Q: The target is gamma-glutamylcyclotransferase from Bacteroidota, possibly just one domain of it: MTETTDLLFVYGTLLGQSNSAMASFLKENSQIVENGFFPGELYDLGDYPGAVFIAHAPTKVYGTILKLTDWENTLAKLDEYEETGPGFVQPNEYLRKIIQVENLSGRFLNCWVYEYNYSTKNKTLIASGKYLKKGNEFA

The starting binder is this nanobody: EVQLQASGGGLVQAGGSLRLSCAASRSISTFAMSGWYRQAPGKQRELVASIFSLGSTFYPDSVKGRFAISRDNAENTVYLQMNSLKPEDTAVYYCNTDEPHTRSFWGQGTQVTVSS

The predicted pose of the binder on its target:
Amino acid sequence: MTETTDLLFVYGTLLGQSNSAMASFLKENSQIVENGFFPGELYDLGDYPGAVFIAHAPTKVYGTILKLTDWENTLAKLDEYEETGPGFVQPNEYLRKIIQVENLSGRFLNCWVYEYNYSTKNKTLIASGKYLKKGNEFA
Amino acid sequence: EVQLQASGGGLVQAGGSLRLSCAASRSISTFAMSGWYRQAPGKQRELVASIFSLGSTFYPDSVKGRFAISRDNAENTVYLQMNSLKPEDTAVYYCNTDEPHTRSFWGQGTQVTVSS
């Protein structure tokens, strides 16, 4: 049985620091709904982050919930961008999964998330759960 | 890192065609996506076409059916074929490309002017 949703949770560079091609594409093909989080860990991979879902984790991964326009086609293009799926080198660095995201009002929303799929051994944990590198508060 | 050179602009009569080229200094086969943008005086830069790593394309309604993006991996070049041009297509056109998750690279603009 295939679960589905038109919501995407982004925790990293997918919205981009202005001017990226993907940020512009998402601007045309989504709307920001609200902010949220899920239990898990956020890692600094050098130039971009990776998050893993961990049920009942004491830490959280924070991000933004987007509602996708024409969500199936938009998601297919995001998979090409993220290099996720059988047409790309295996194992994929990210796998797309539905994860329950909690919003600021305490409600749960099923969202697509690109979850990091490689080992997190020796990767630097971002303890705050917020990726703020480049073009936000730290650039 | 990656140098992008946009060319092919010029003056054309309404109804005419132009083909823009965006040559990359290294292989484009590894880019997650590429795109063309335009900016008219006094307006914000807007997306006019995108092409993704497996060849999917996206066009906003203002150019859909008239513009076509393509790429030639052997020539490391991304193209924009512009047909049925209108005066409102007058703008500076920019190309860009994204690496997965990380960097976006931009070319210098090329002027397209469509006379009525």

A: The structures are computed rather than measured, so read every effect on binding as a prediction.

Q: Numbering sequentially along each chain, does asparagine in place of the binder's Pro100 reduce its hold on the target?

A: No, the predicted hold is about the same. In the CDR3 loop, proline rests against target Glu83, whereas asparagine hydrogen-bonds to the backbone of target Tyr81. That may be an even trade, and the starting design stays.

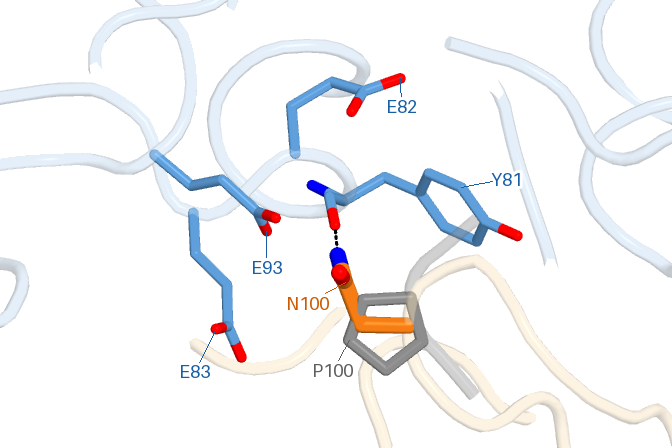
Asparagine (orange) in place of binder Pro100 (gray), with target Tyr81, Glu82, Glu83 and Glu93 in blue. Here and below, any dashes link polar atoms that lie close in one sampled model; only those that persist from model to model count as bonds in the text.

Q: Does threonine in place of binder Phe58 weaken or strengthen the grip?

A: It weakens the modelled grip. This CDR2 ring lies against target Phe25, Glu28 and Asn29. Threonine keeps Phe25 and meets target Lys77 but loses the others, probably because it is too small to span the helical patch.

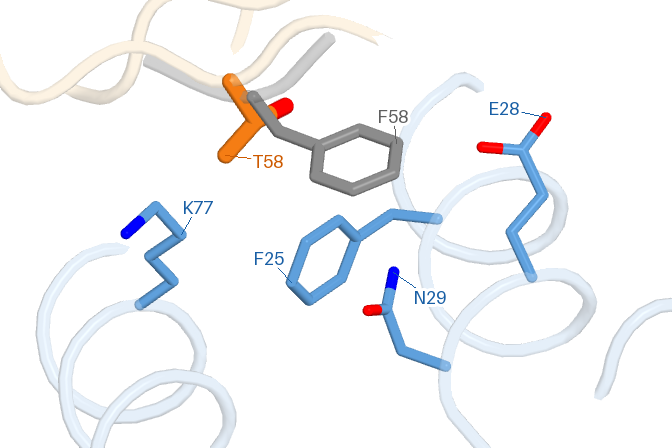
Threonine in place of binder Phe58, with target Phe25, Glu28, Asn29 and Lys77.

Q: Tell me whether the candidate with glutamine in place of Ser104 gains or loses affinity.

A: It loses predicted affinity. The CDR3 serine touches target Ser20; glutamine also bonds to that residue's backbone and reaches target Asn19. These added contacts don't explain the loss.

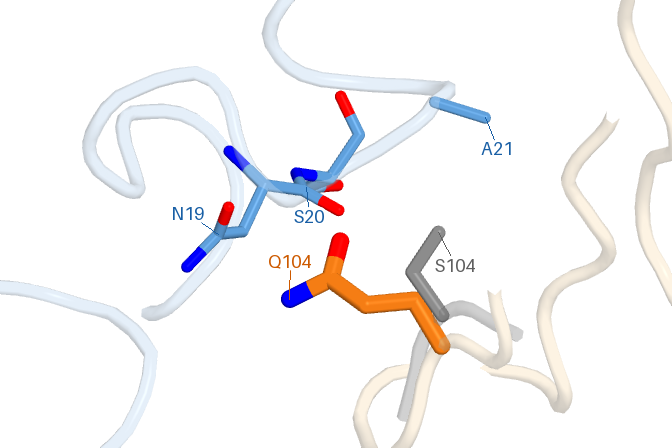
Glutamine in place of binder Ser104, with target Asn19, Ser20 and Ala21.

Q: Does tryptophan in place of binder Met33 sacrifice binding strength?

A: Yes, computed strength falls. This CDR1 position keeps target Ala21, Met22 and Tyr81 and adds Phe25. However, binder Asp98, while gaining a bond to Tyr81, loses its packing against Ala21 and its bond to the Met22 backbone. The bulky ring may crowd its neighbours.

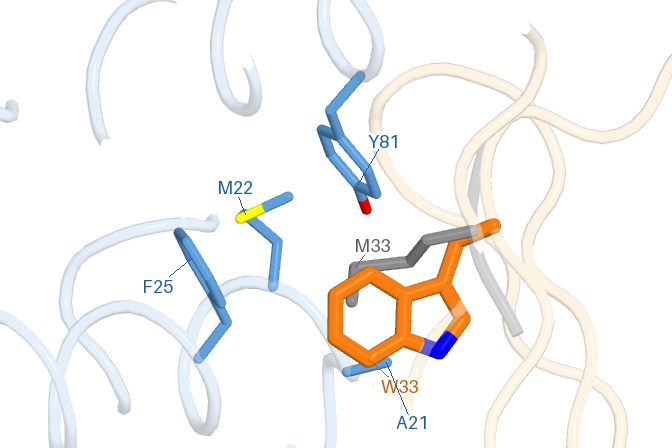
Tryptophan in place of binder Met33, with target Ala21, Met22, Phe25 and Tyr81.

Q: Do isoleucine in place of Ala32 and tyrosine in place of His101 together reduce the binder's hold?

A: Yes, the predicted hold is greatly reduced, and no reliable bound arrangement emerges. Beforehand, Ala32 in CDR1 touches target Tyr81, while His101 in CDR3 nestles among target Tyr48, Glu82 and Tyr94 and hydrogen-bonds to Glu82. Either larger side chain might fit poorly, so neither can be blamed alone.

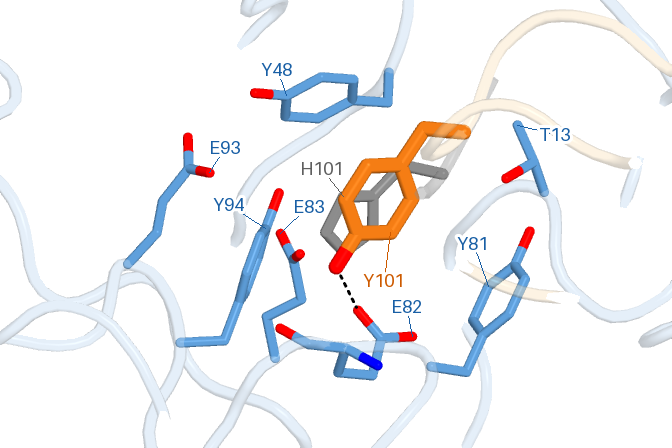
Tyrosine in place of binder His101, with target residues including Tyr48, Glu82 and Tyr94.

Q: Does asparagine in place of binder Thr57 loosen or tighten the grip?

A: Neither, the expected grip is essentially unchanged. Both side chains only graze target Lys77 from CDR2, so little seems to be at stake. The starting design remains the best design so far.

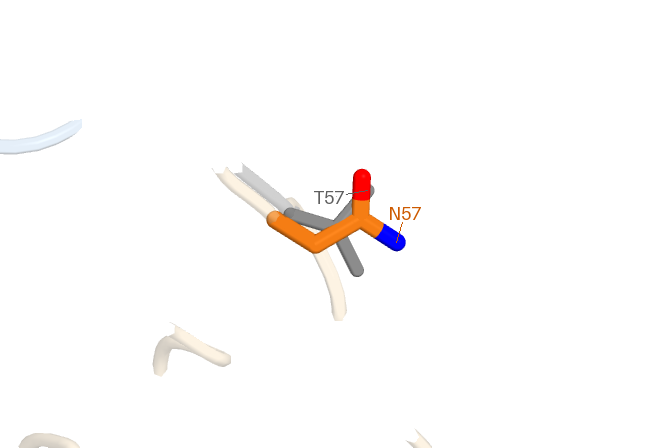
Asparagine in place of binder Thr57, with no target residue near enough to draw.

Q: Does the candidate with tryptophan in place of Phe52 gain or lose affinity?

A: It loses a great deal of predicted affinity. The CDR2 phenylalanine sits among target Met22, Phe25, Lys77 and Glu80, and with tryptophan the binder has no convincing placement. The space between these helices may be too tight for a larger ring.

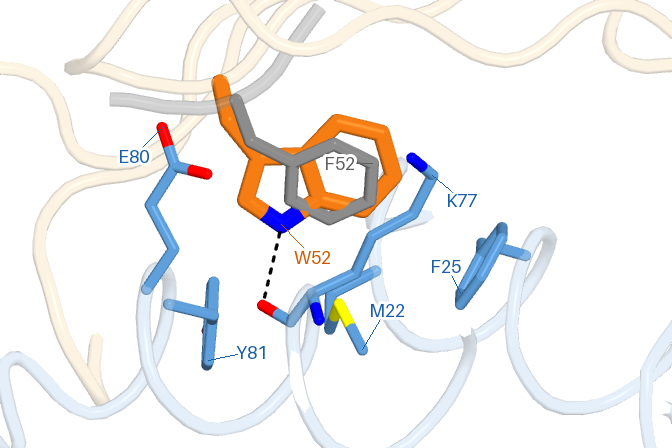
Tryptophan in place of binder Phe52, with target Met22, Phe25, Lys77, Glu80 and Tyr81.

Q: Does methionine in place of binder Ser104 cost binding strength?

A: Yes, modelled strength drops sharply. Serine lies against target Ser20, but the methionine complex is too uncertain to assign contacts. Since glutamine also fares worse, this position seems to prefer a short side chain.

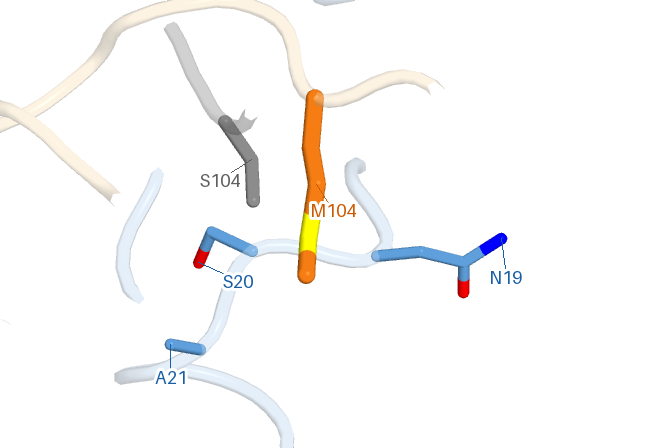
Methionine in place of binder Ser104, with target Asn19, Ser20 and Ala21.

Q: Does tyrosine in place of Ser53 reduce how well the binder holds on?

A: Yes, the computed hold is reduced. The CDR2 serine hydrogen-bonds to the backbone of target Glu80, while tyrosine leans on target Phe88 instead. A large ring may be awkward so near the target's backbone.

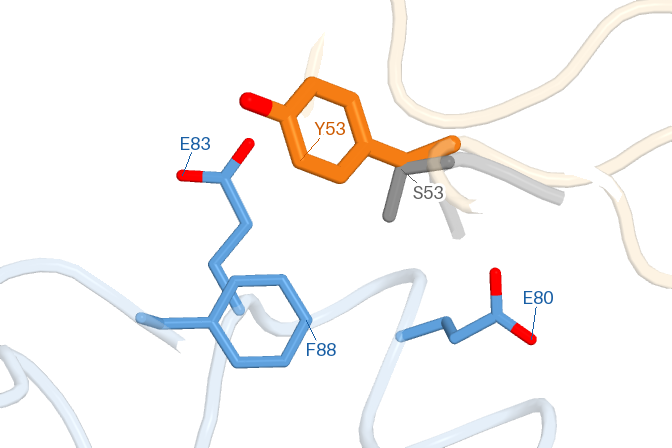
Tyrosine in place of binder Ser53, with target Glu80, Glu83 and Phe88.

Q: Does valine in place of binder Ala32 weaken or strengthen the grip?

A: It strengthens the predicted grip, making this the best design so far. Valine keeps target Tyr81 and also reaches Glu83. Nearby, binder Met33 gains target Phe25, and binder Asp98 gains a hydrogen bond to Tyr81 as binder His101 loses its own. A little extra bulk plausibly fills spare room. Whether isoleucine overfills it is unclear, since that swap comes paired with another.

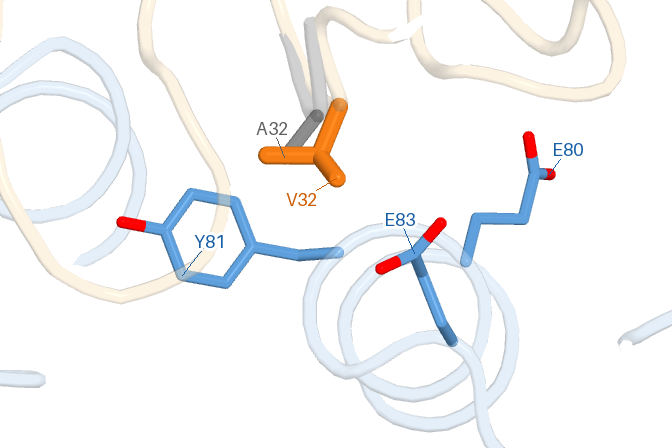
Valine in place of binder Ala32, with target Glu80, Tyr81 and Glu83.

Q: With Val32 carried forward, tell me whether the candidate with lysine in place of Phe52 gains or loses affinity.

A: It loses heavily in expected affinity, and no dependable binding position is found. A flexible, charged chain is probably a poor substitute for a ring against target Met22 and Phe25, especially beside the positive target Lys77. Taken with tryptophan, this suggests both size and chemistry matter.

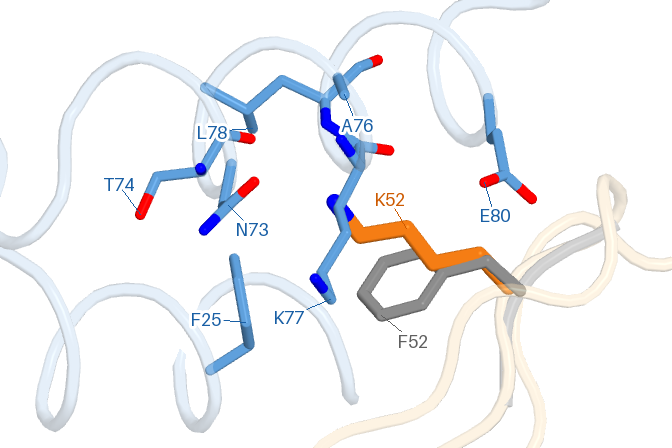
Lysine in place of binder Phe52, laid onto the earlier design's pose, with target residues including Phe25, Lys77 and Glu80.

Q: Do valine in place of Phe58 and serine in place of Asp98 sacrifice the binder's strength?

A: Yes, predicted strength falls a long way. Valine, like threonine, gives up target Glu28 and Asn29. In CDR3, serine loses aspartate's hydrogen bonds to target Tyr81 and the backbone of Ala21 and Met22. Those last residues begin a helix, where exposed backbone amides often suit a negative charge. Both losses could contribute.

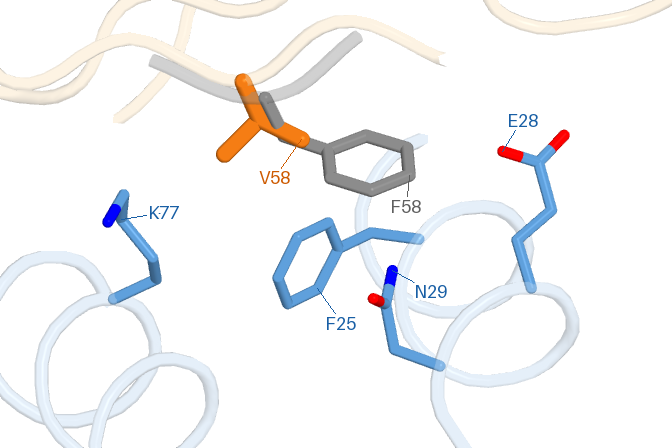
Valine in place of binder Phe58, with target Phe25, Glu28, Asn29 and Lys77.

Q: Does asparagine in place of binder His101 reduce the hold?

A: Yes, the modelled hold is weaker. Asparagine still touches target Tyr48, but loses the packing against target Glu82 and Tyr94 and the hydrogen bond to Glu82. Histidine's compact polar ring seems suited to doing both jobs.

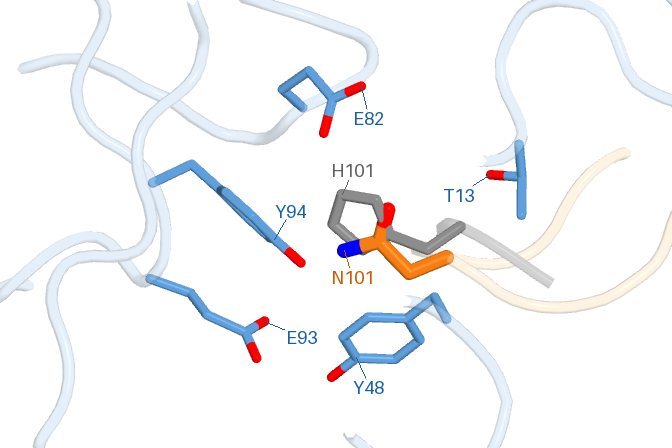
Asparagine in place of binder His101, with target Thr13, Tyr48, Glu82, Glu93 and Tyr94.

Q: Do threonine in place of Ser53 and aspartate in place of Asn96 weaken or strengthen the binder's grip?

A: They weaken the computed grip. Threonine keeps serine's bonds to target Glu80 and adds packing there and on target Phe88. In CDR3, aspartate presses on target Ala21, which asparagine only brushes, while binder Asp98 loses its packing on Ala21 and its contacts with target Tyr81. Neighbouring negative charges may repel, though the swaps' effects can't be separated.

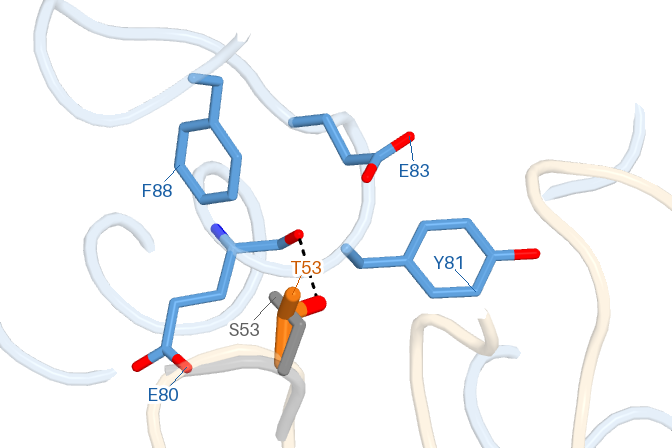
Threonine in place of binder Ser53, with target Glu80, Tyr81, Glu83 and Phe88.

Q: Does the candidate with aspartate in place of Thr57 and arginine in place of Pro100 gain or lose affinity?

A: It gains predicted affinity and becomes the best design so far. Where proline now scarcely reaches target Glu83, arginine lies along target Tyr81, Glu82 and Glu83 and forms salt bridges with Glu82, Glu83 and Glu93. Aspartate, like threonine, merely grazes target Lys77. Matching the acidic patch is a plausible explanation, consistent with neutral asparagine making little difference there, but no candidate isolates either swap.

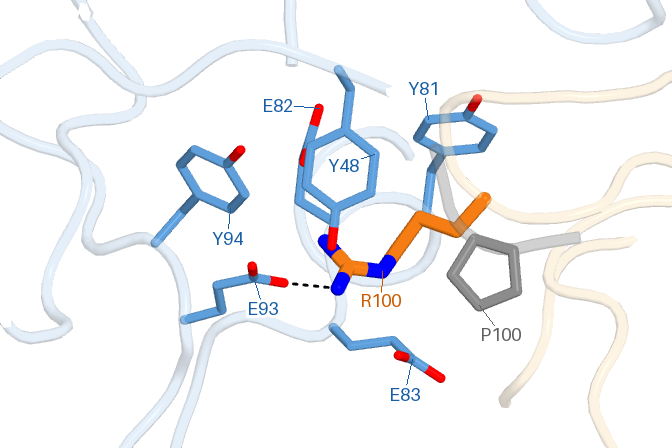
Arginine in place of binder Pro100, with target residues including Tyr81, Glu82, Glu83 and Glu93.

Q: Keeping those swaps, does isoleucine in place of binder Met33 sacrifice binding strength?

A: No, predicted strength improves, and this is now the best design so far. Isoleucine touches the same target residues as methionine: Ala21, Met22, Phe25 and Tyr81. Binder Leu47 gains target Glu28 and binder Asn96 bonds to the backbone of target Asn19, while losses include binder Val32's contact with target Glu83 and binder Ser53's bond to the backbone of target Glu80. The contacts don't settle the reason, but a compact branched chain may fit better than flexible methionine or bulky tryptophan.

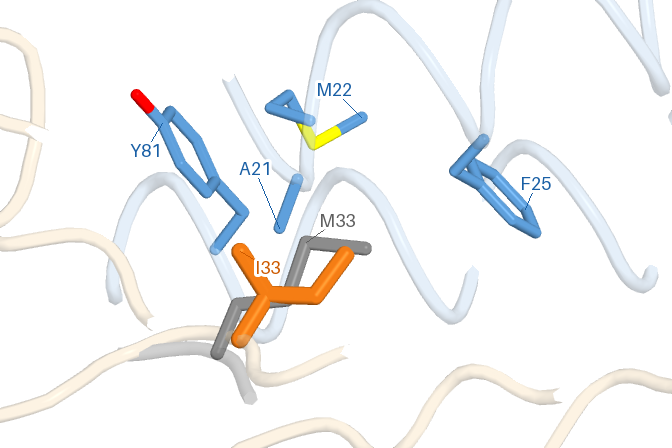
Isoleucine in place of binder Met33, with target Ala21, Met22, Phe25 and Tyr81.

Q: Do tyrosine in place of Phe58 and serine in place of Thr102 reduce the binder's hold?

A: No, the expected hold is about the same, and neither swap is kept. Tyrosine covers target Phe25, Glu28 and Asn29 as phenylalanine does. Serine loses the CDR3 threonine's contact with target Asp47, at no evident cost to the pair.

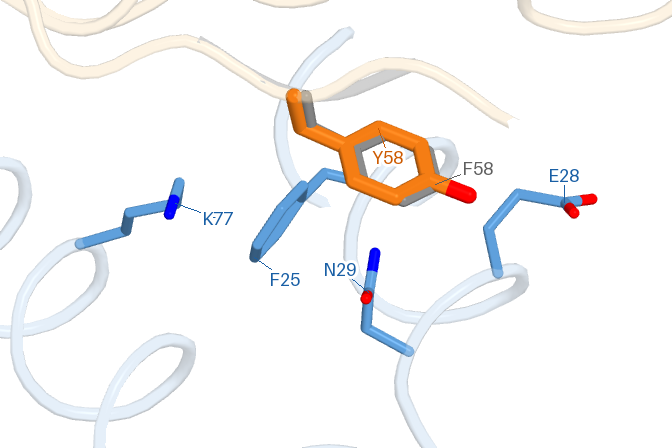
Tyrosine in place of binder Phe58, with target Phe25, Glu28, Asn29 and Lys77.

Q: Which design is best overall?

A: The one carrying Val32, Ile33, Asp57 and Arg100, which has a confidently modelled interface and is predicted to bind far better than the start: EVQLQASGGGLVQAGGSLRLSCAASRSISTFVISGWYRQAPGKQRELVASIFSLGSDFYPDSVKGRFAISRDNAENTVYLQMNSLKPEDTAVYYCNTDERHTRSFWGQGTQVTVSS

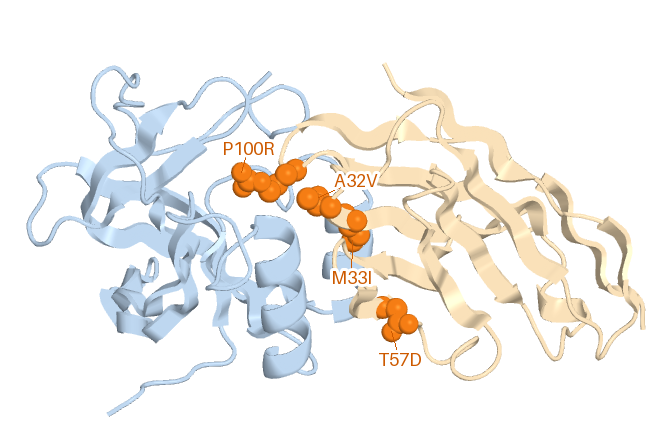
The whole final complex, with the target pale blue, the binder pale orange and the changed side chains as orange spheres.

Q: What does this target want from a binder?

A: The predictions favor closely fitted hydrophobic side chains around target Met22, Phe25 and Tyr81: valine at binder position 32, isoleucine at 33 and phenylalanine at 52, with an aromatic ring at 58. In CDR3, they favor Asp98 against the backbone of target Ala21 and Met22, His101 beside target Tyr48 and Glu82, and probably a positive Arg100 facing target Glu82, Glu83 and Glu93, though its gain comes together with binder Asp57.

They argue against tryptophan at binder position 33 or 52, lysine at 52, tyrosine at 53, small side chains at 58, asparagine at 101 and long side chains at 104. Touching more of the target does not by itself improve predicted binding.